# Mutating a minibinder against a fructose-specific PTS component

Target, the fructose-specific IIABC component of a PTS system from candidate-phylum bacteria (possibly a single domain): MEFIYKLLNENLIKTDLNAKTKDDVLIELAQVLVDNNLVEDKNLLVEKLKEREAIETTGIGHNIAIPHARTETVSGLALAFGISRDGIDFKSFDSKPVHIFFLIVSNEENKNKYIQLLARISRICRKESFREKILKAETAKDVLKIFQQEETV

Starting binder, 69 residues: DEEESRAFFRIFFRAFFDVVEDEGVEAEDINEEDFDEDERELLRIAKYLVESYPDPAEGFEAMDALLAQ

Structure prediction before any mutation:
């Protein structure tokens, strides 16, 4: 069982993204993974994320996007989490701006964990109470506490 | 709400299909026991679609029809 809170720490959480466009949020969150030594080639990662987004938006509605890619430039399964206070046009299925971002990257060896993580995020994000708590969170520590509470009894 | 639930399922199924197709992974190699109970239904549907519809476009059409009910 792969828990979201175990993949995150305060350095992997940006509660006030600077990005103003779809491409800029992918770049900013990919840089978070690079800064934490989880990704070796930022440009390759951003290219793979854009390729996936070009197939179909990962803006799932309810102000959430889950940009994701599989690539050899990551050494395992990595997650970065971001909040955009102003919102970003992500061409979401519900045509609303995205405020909550899960950036997910995995290599080939972690396919089961990658699929588990996507399933978990999809299910938790359907809960209005979770989304409301996240949008009110002011610090990375607050965000971690919310995930810990959601994923543990 | 139902439209947004379909969006969640589409994104999951595309990722699942890509894992199976691109890496030569058999659907049965993704163990349901590694998922919590609430997530297993999603996995089970994804496995059914991959096994029933080798062409992902047909799988997405079947998924849309099931969710429209």
């Amino acid at each position: 069982m792969e828990f979201i809170y175990k993949l995150l720490n305060e350095n992997l959480i940006k509660t006030d993204l600077n990005a103003k466009t779809k491409d800029d949020v992918l770049i900013e969150l990919a840089q978070v993974l690079v800064d934490n030594n989880l990704v070796e080639d930022k440009n390759l990662l951003v290219e793979k994320l854009k390729e996936r987004e070009a197939i179909e938006t990962t803006g799932i509605g309810h102000n959430i996007a889950i940009p994701h890619a599989r690539t050899e430039t990551v050494s395992g399964l990595a997650l970065a989490f971001g909040i955009s206070r102003d919102g970003i046009d992500f061409k979401s299925f519900d045509s609303k701006p995205v405020h909550i971002f899960f950036l997910i990257v995995s290599n080939e060896e972690n396919k089961n964990k990658y699929i588990q993580l996507l399933a978990r995020i999809s299910r938790i994000c359907r809960k209005e109470s979770f989304r409301e708590k996240i949008l009110k969170a002011e610090t990375a520590k607050d965000v971690l506490k919310i995930f810990q509470q959601e994923e543990t009894v | 709400d139902e439209e947004e639930s379909r969006a969640f399922f589409r994104i999951f199924f595309r990722a699942f299909f890509d894992v199976v197709e691109d890496e030569g992974v058999e659907a049965e190699d993704i163990n349901e026991e590694d998922f919590d109970e609430d997530e297993r239904e999603l996995l089970r549907i994804a496995k059914y679609l991959v096994e029933s519809y080798p062409d992902p476009a047909e799988g997405f059409e079947a998924m849309d029809a099931l969710l429209a009910q």

The binder's first helix lies across a largely nonpolar target surface formed by Ile60, Ile66, Phe93 and the helix bearing Ile115 and Ala119. A following loop and the second helix bring acidic side chains to the target's Arg120 and Arg123. All structures and binding outcomes here are predicted by computation, not measured.

Each candidate carries mutations to the binder and is compared with the baseline, the best design so far.

## F8L + E23N + A57D

The binder's Phe8 rests against target Ile60, Ser122, Cys125 and Arg126. Its Glu23 forms a salt bridge with target Arg70, while Ala57 makes no steady contact.

Predicted affinity is about the same, and the starting design remains the baseline. Leu8 loses Cys125 but keeps its other neighbours, and Asn23 gives up the bridge. Leucine probably preserves enough nonpolar packing, and that bridge seems dispensable.

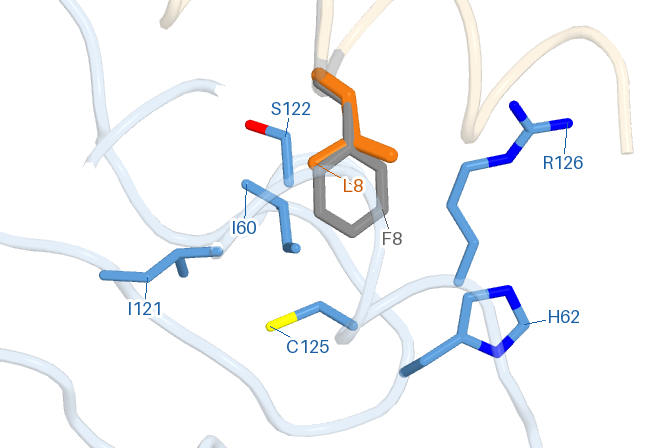
F8L beside target Ile60, Ser122, Cys125 and Arg126, with the old side chain gray, the new one orange and target residues blue. These views use one predicted model apiece and draw its polar contacts as dashes; some don't hold up in repeat predictions, and the text doesn't count them.

## F8L + E39D

F8L is now paired with a shortening of Glu39, which lies against target Ala119 in the second helix and bridges to Arg120 and Arg123.

Predicted affinity holds steady, so neither mutation is kept. Leu8 again misses Cys125. Asp39 loses Arg120 but retains Ala119 and the Arg123 bridge, which may be sufficient.

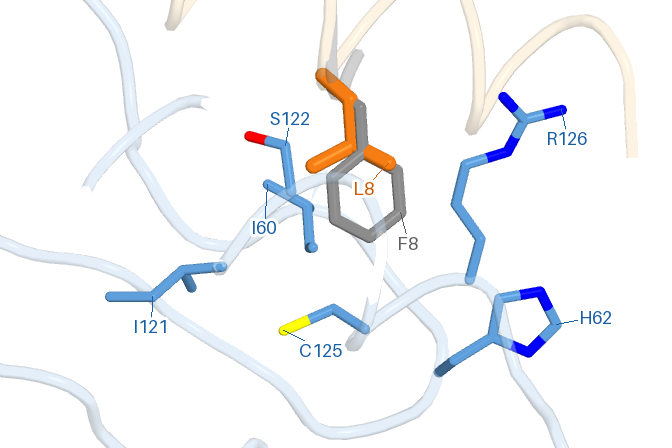
F8L near target Ile60, Ser122 and Cys125.

## D1Q + F8S + A15F

The binder's Asp1 has no steady partner, Phe8 fills the patch by target Ile60, and Ala15 grazes target His68, Tyr114, Ile115 and Leu118.

Predicted affinity falls sharply, and the binder cannot be placed reliably. Small, polar serine may leave the patch unfilled, or phenylalanine may crowd position 15.

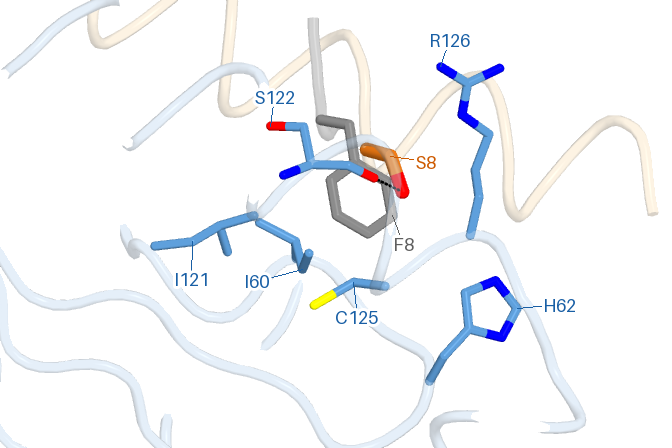
F8S with target Ile60, Cys125 and Arg126.

## F9I + R14G

Phe9 only brushes target Arg126. The binder's Arg14 leans on target Ile55 and Arg52, despite sharing the latter's charge.

Predicted affinity decreases, with no dependable binding geometry to inspect. Glycine removes side-chain packing and tends to destabilize helices, making R14G a plausible cause.

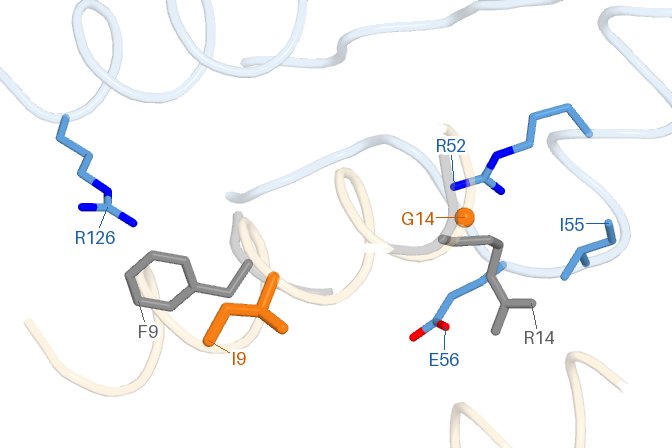
R14G and F9I with target Arg52, Ile55, Glu56 and Arg126.

## D1E + R14Y

Here the unpartnered Asp1 is lengthened, and Arg14, against target Arg52 and Ile55, becomes aromatic.

There is little change in predicted affinity, and the baseline stays. Tyr14 covers the same target residues without the charge repulsion, suggesting that bulk matters more here than positive charge.

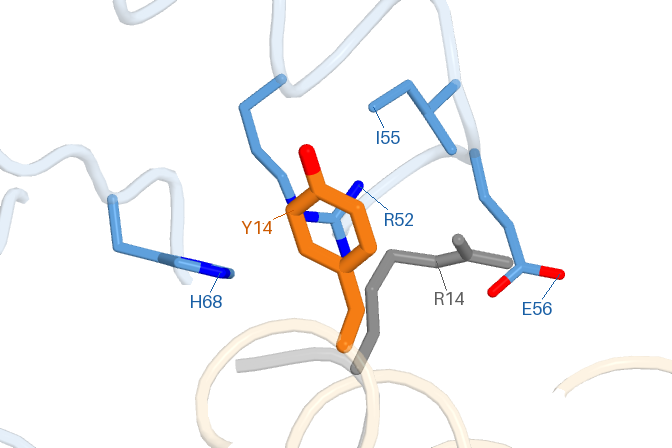
R14Y beside target Arg52, Ile55 and Glu56.

## E4L + I11T + D38E

In the first helix, Glu4 hydrogen-bonds to target His62 but sits near the like-charged Asp94, and Ile11 touches target Thr58, Ile60, Ile66 and Phe93. Asp38 rests on target Arg123.

Predicted affinity rises substantially, and this candidate becomes the baseline. Leu4 packs against His62 and Arg126, Thr11 keeps Ile60 and Ile66, and Glu38 stays on Arg123. The binder's Phe8 now reaches Ile66, and its Asp18 replaces Glu23 in bridging to Arg70. Exchanging repulsion for nonpolar packing at position 4 may help, as may a closer fit around the smaller Thr11, but the contributions cannot be separated.

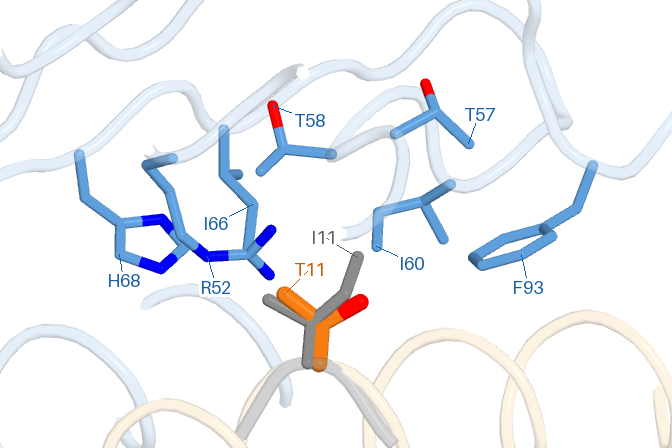
I11T among target Thr58, Ile60, Ile66 and Phe93.

## E23N + E39D

The binder's Glu23 now has no steady contact, while Glu39 still bridges to target Arg120 and Arg123.

Predicted affinity is essentially unchanged, and both mutations are set aside. Asn23 hydrogen-bonds to target Glu108, Asp39 loses Arg120, and the binder's Ile30 slips off target Lys111 and Ile115. These gains and losses may offset one another.

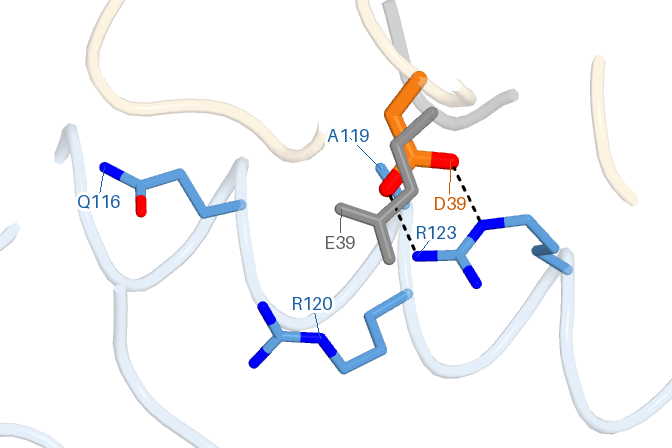
E39D near target Ala119, Arg120 and Arg123.

## L4E + T11I + F16L

Leu4, on target His62 and Arg126, and Thr11, on target Ile60 and Ile66, revert to their starting identities. Phe16, which covers target Ile115, shrinks.

A large decrease in predicted affinity follows. Glu4 gains a bridge to target Arg131, Ile11 recovers its wider contacts, and Leu16 still meets Ile115, but the binder's Phe8 loses target Ile64. More contacts at a position need not improve the overall fit. Glu38 is still present, so it seems unable to sustain the earlier gain alone.

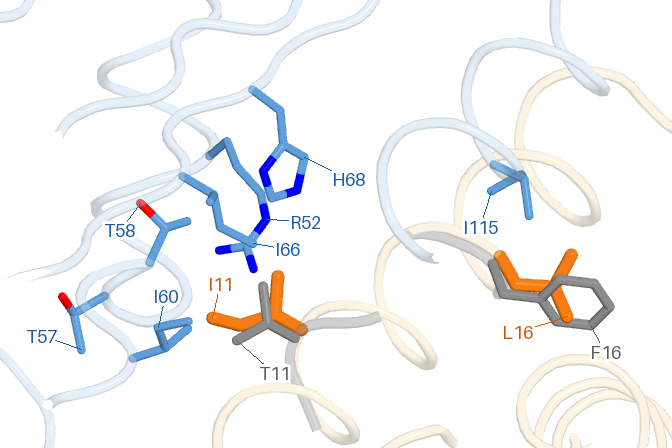
T11I and F16L with target Thr58, Ile60, Ile66 and Ile115.

## L4A + D22E + D34T

Leu4 spans target His62 and Arg126. In the binder's loop, Asp22 bridges to target Arg70 and Asp34 makes a backbone hydrogen bond with target Gln116.

Predicted affinity falls steeply. Glu22 and Thr34 preserve those interactions, whereas Ala4 no longer reaches Arg126. Lost packing at position 4 is a reasonable suspect, although the binder's Asp18 also loses its Arg70 bridge.

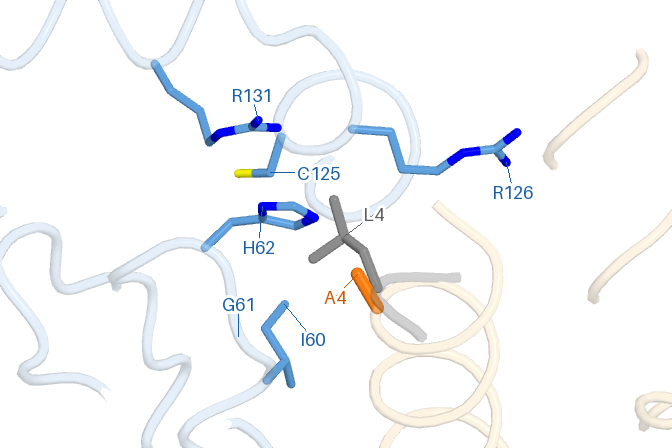
L4A beside target His62 and Arg126.

## F8L + V19F + V25E

In this baseline, Phe8 extends to target Ile64 and Ile66. Val19 nestles among target Arg70, Lys111, Tyr114 and Ile115, and Val25 touches Lys111.

This time predicted affinity decreases. Leu8 misses Ile64 and Ile66, Phe19 loses Arg70 and Tyr114, and Glu25 stays against Lys111. Leucine, tolerated earlier, may cost more now that Phe8 reaches further, or Phe19 may be too bulky for its niche.

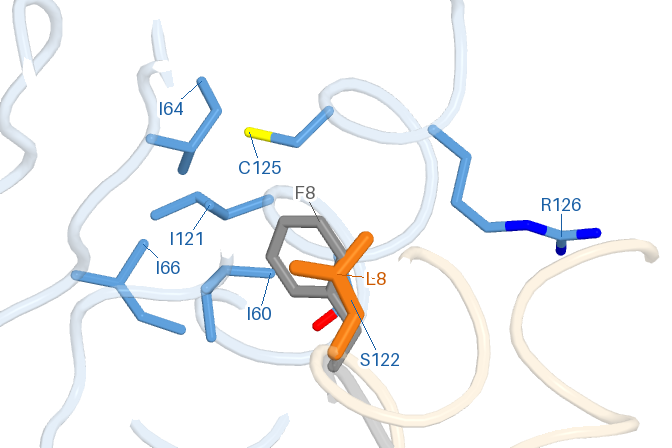
F8L among target Ile60, Ile64, Ile66 and Cys125.

## L4H + F16S + D36N

Leu4 contacts target His62 and Arg126, Phe16 covers target Ile115, and Asp36 bridges to target Arg123.

Predicted affinity falls a long way, and the binder's placement becomes uncertain. Making nonpolar positions polar while neutralizing an acid probably weakens several parts of the interface at once.

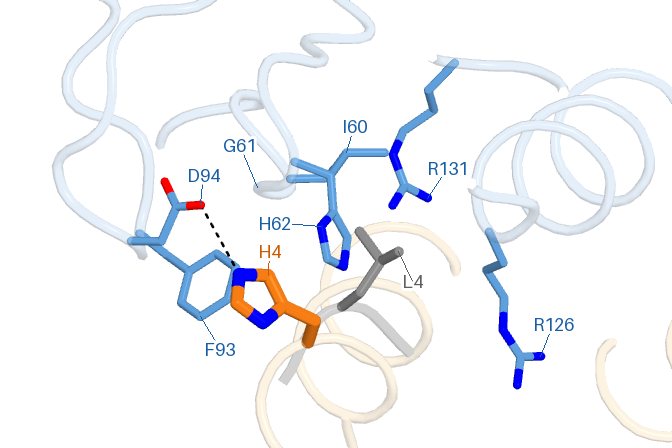
L4H near target His62, Asp94 and Arg126.

## L4E + D22E + E39D

The binder's Leu4 sits on target His62 and Arg126, Asp22 pairs with target Arg70, and Glu39 with target Arg120 and Arg123.

The decrease in predicted affinity is large. Glu4 again lies near target Asp94, Glu22 has no steady partner, and the binder's Phe8 loses Ile64 and Ile66. Asp39 keeps Arg123 and was tolerated before, so suspicion falls on positions 4 and 22.

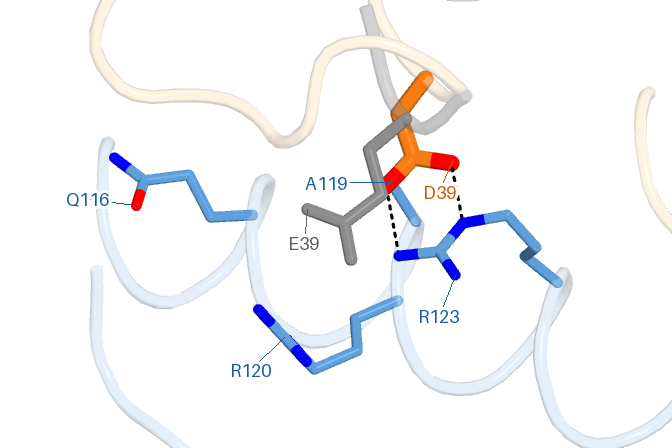
E39D with target Gln116, Arg120 and Arg123.

## A7L + A15L + D22N

Ala7 faces target Ile60 and Phe93, Ala15 skims target His68, Ile115 and Leu118, and Asp22 bridges to target Arg70.

Predicted affinity decreases markedly. Leu7 keeps the same neighbours and Leu15 packs more fully, adding target Tyr114, but Asn22 loses the bridge. The binder's Arg10 and Arg14 also stop packing on target Glu56, hinting that the larger side chains displace the helix.

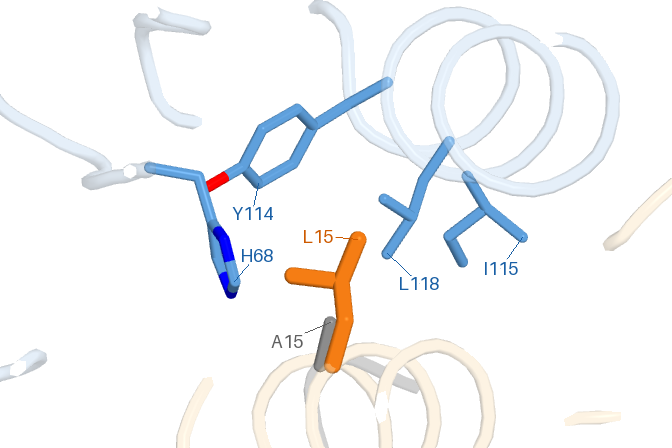
A15L against target His68, Tyr114, Ile115 and Leu118.

## F16Y + D34E + D36K

Phe16 lies on target Ile115, Asp34 bonds through the backbone to target Gln116, and Asp36 pairs with target Arg123.

Predicted affinity falls far below the baseline. Tyr16 retains Ile115, but Glu34 and Lys36 barely meet the target. Placing a positive lysine beside Arg120 and Arg123 probably turns attraction into repulsion.

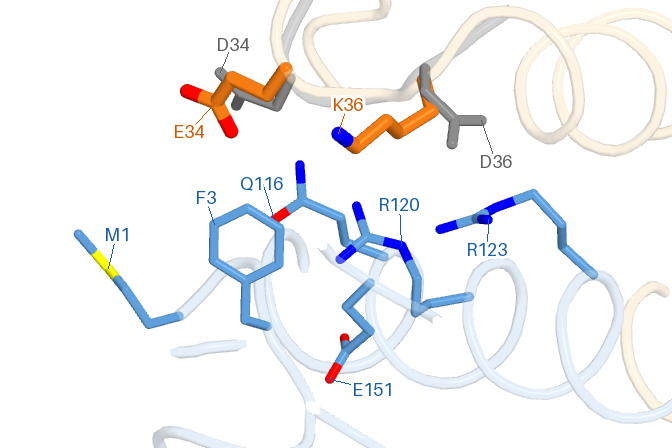
D36K and D34E near target Gln116, Arg120 and Arg123.

## D29E + I30V

In the binder's loop, Asp29 makes a backbone hydrogen bond with target Asn112, and Ile30 packs against target Lys111, Asn112 and Ile115.

Predicted affinity falls. Glu29 loses the hydrogen bond and Val30 only grazes Asn112 and Ile115, suggesting that the loop needs more bulk here to stay seated.

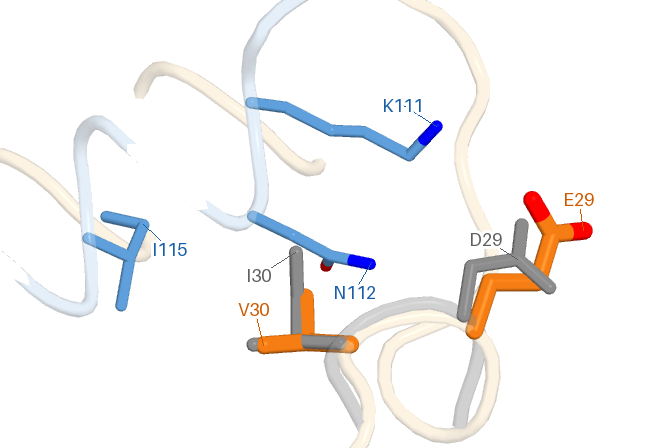
I30V and D29E with target Lys111, Asn112 and Ile115.

## I30F + E39D

Ile30, against target Lys111, Asn112 and Ile115, is enlarged. Glu39, bridging to target Arg120 and Arg123, is shortened.

Predicted affinity increases, and both mutations enter the baseline. Phe30 contacts the same residues, perhaps covering them more fully, while Asp39 keeps Ala119 and Arg123. Since E39D brought no gain in earlier combinations, the aromatic ring is the likelier source, though it is never tested alone.

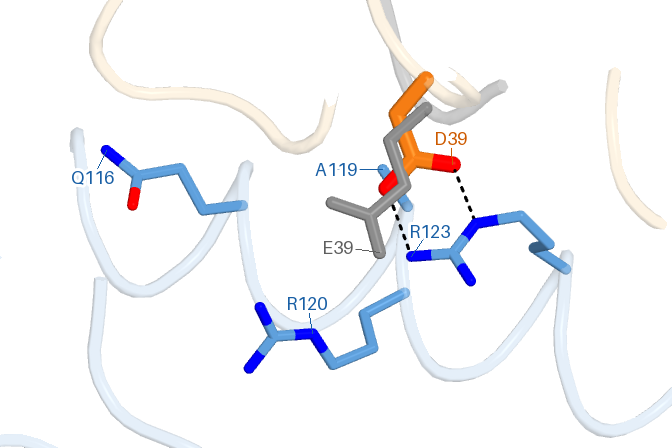
E39D beside target Ala119, Arg120 and Arg123.

## R14N + V19D

The binder's Arg14 packs on target Arg52 and Ile55 and now bridges to Glu56. Val19 occupies the niche by target Tyr114 and Ile115.

Predicted affinity falls heavily, leaving no reliable model of the complex. Asparagine offers less packing surface than arginine or tyrosine, and aspartate puts a charge into a largely nonpolar contact. Either could be responsible.

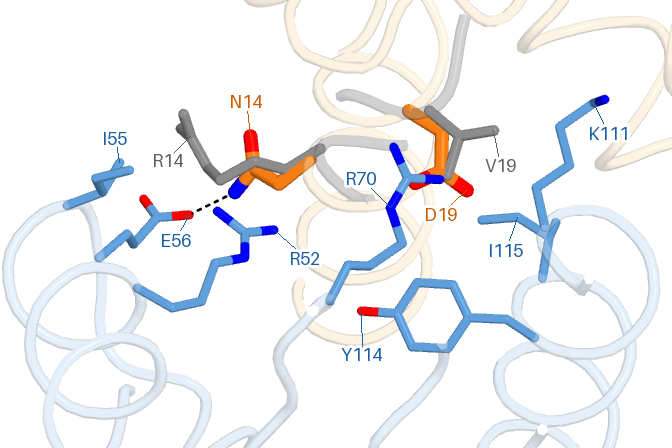
V19D and R14N with target Arg52, Glu56, Tyr114 and Ile115.

## The final design

The best design carries E4L + I11T + I30F + D38E + E39D: DEELSRAFFRTFFRAFFDVVEDEGVEAEDFNEEDFDEEDRELLRIAKYLVESYPDPAEGFEAMDALLAQ

Its predicted affinity is far higher than that of the starting binder, and its interface is modelled with confidence.

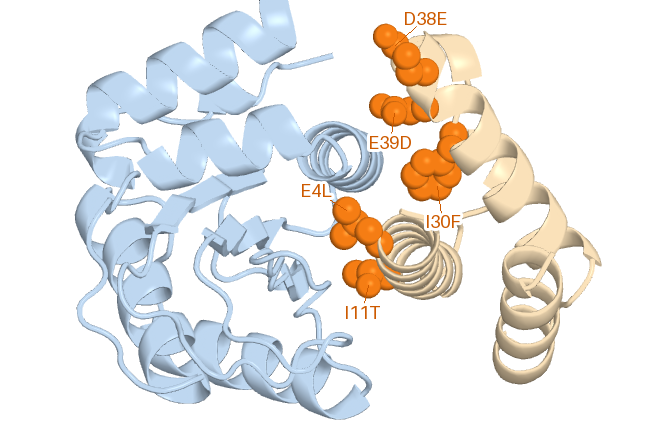
The final complex, with the target pale blue, the binder pale orange and side chains that differ from the start as orange spheres.

## What this target wants from a binder

The predictions favor a first helix that combines large nonpolar side chains with small ones. Binder Leu4 covers target His62 and Arg126, Phe8 fills the patch around target Ile60, Ile64 and Ile66, and Phe12 and Phe16 meet target Ile115. Small residues at 7, 11 and 15 and a compact valine at 19 appear to let the helix sit close, while position 14 suits a large side chain such as arginine or tyrosine.

Beyond that helix, the predictions favor phenylalanine at binder position 30 and acids facing the target's arginines: Asp18 and Asp22 toward Arg70, and Asp36 and either acid at 39 toward the Arg120 and Arg123 patch.

They disfavor replacing Leu4 with small or polar residues, putting serine at 8 or 16, enlarging 7 and 15, shrinking 14 or 30, and placing an acid at 19 or a positive charge at 36. Because every candidate combines mutations, these preferences for individual positions remain inferences.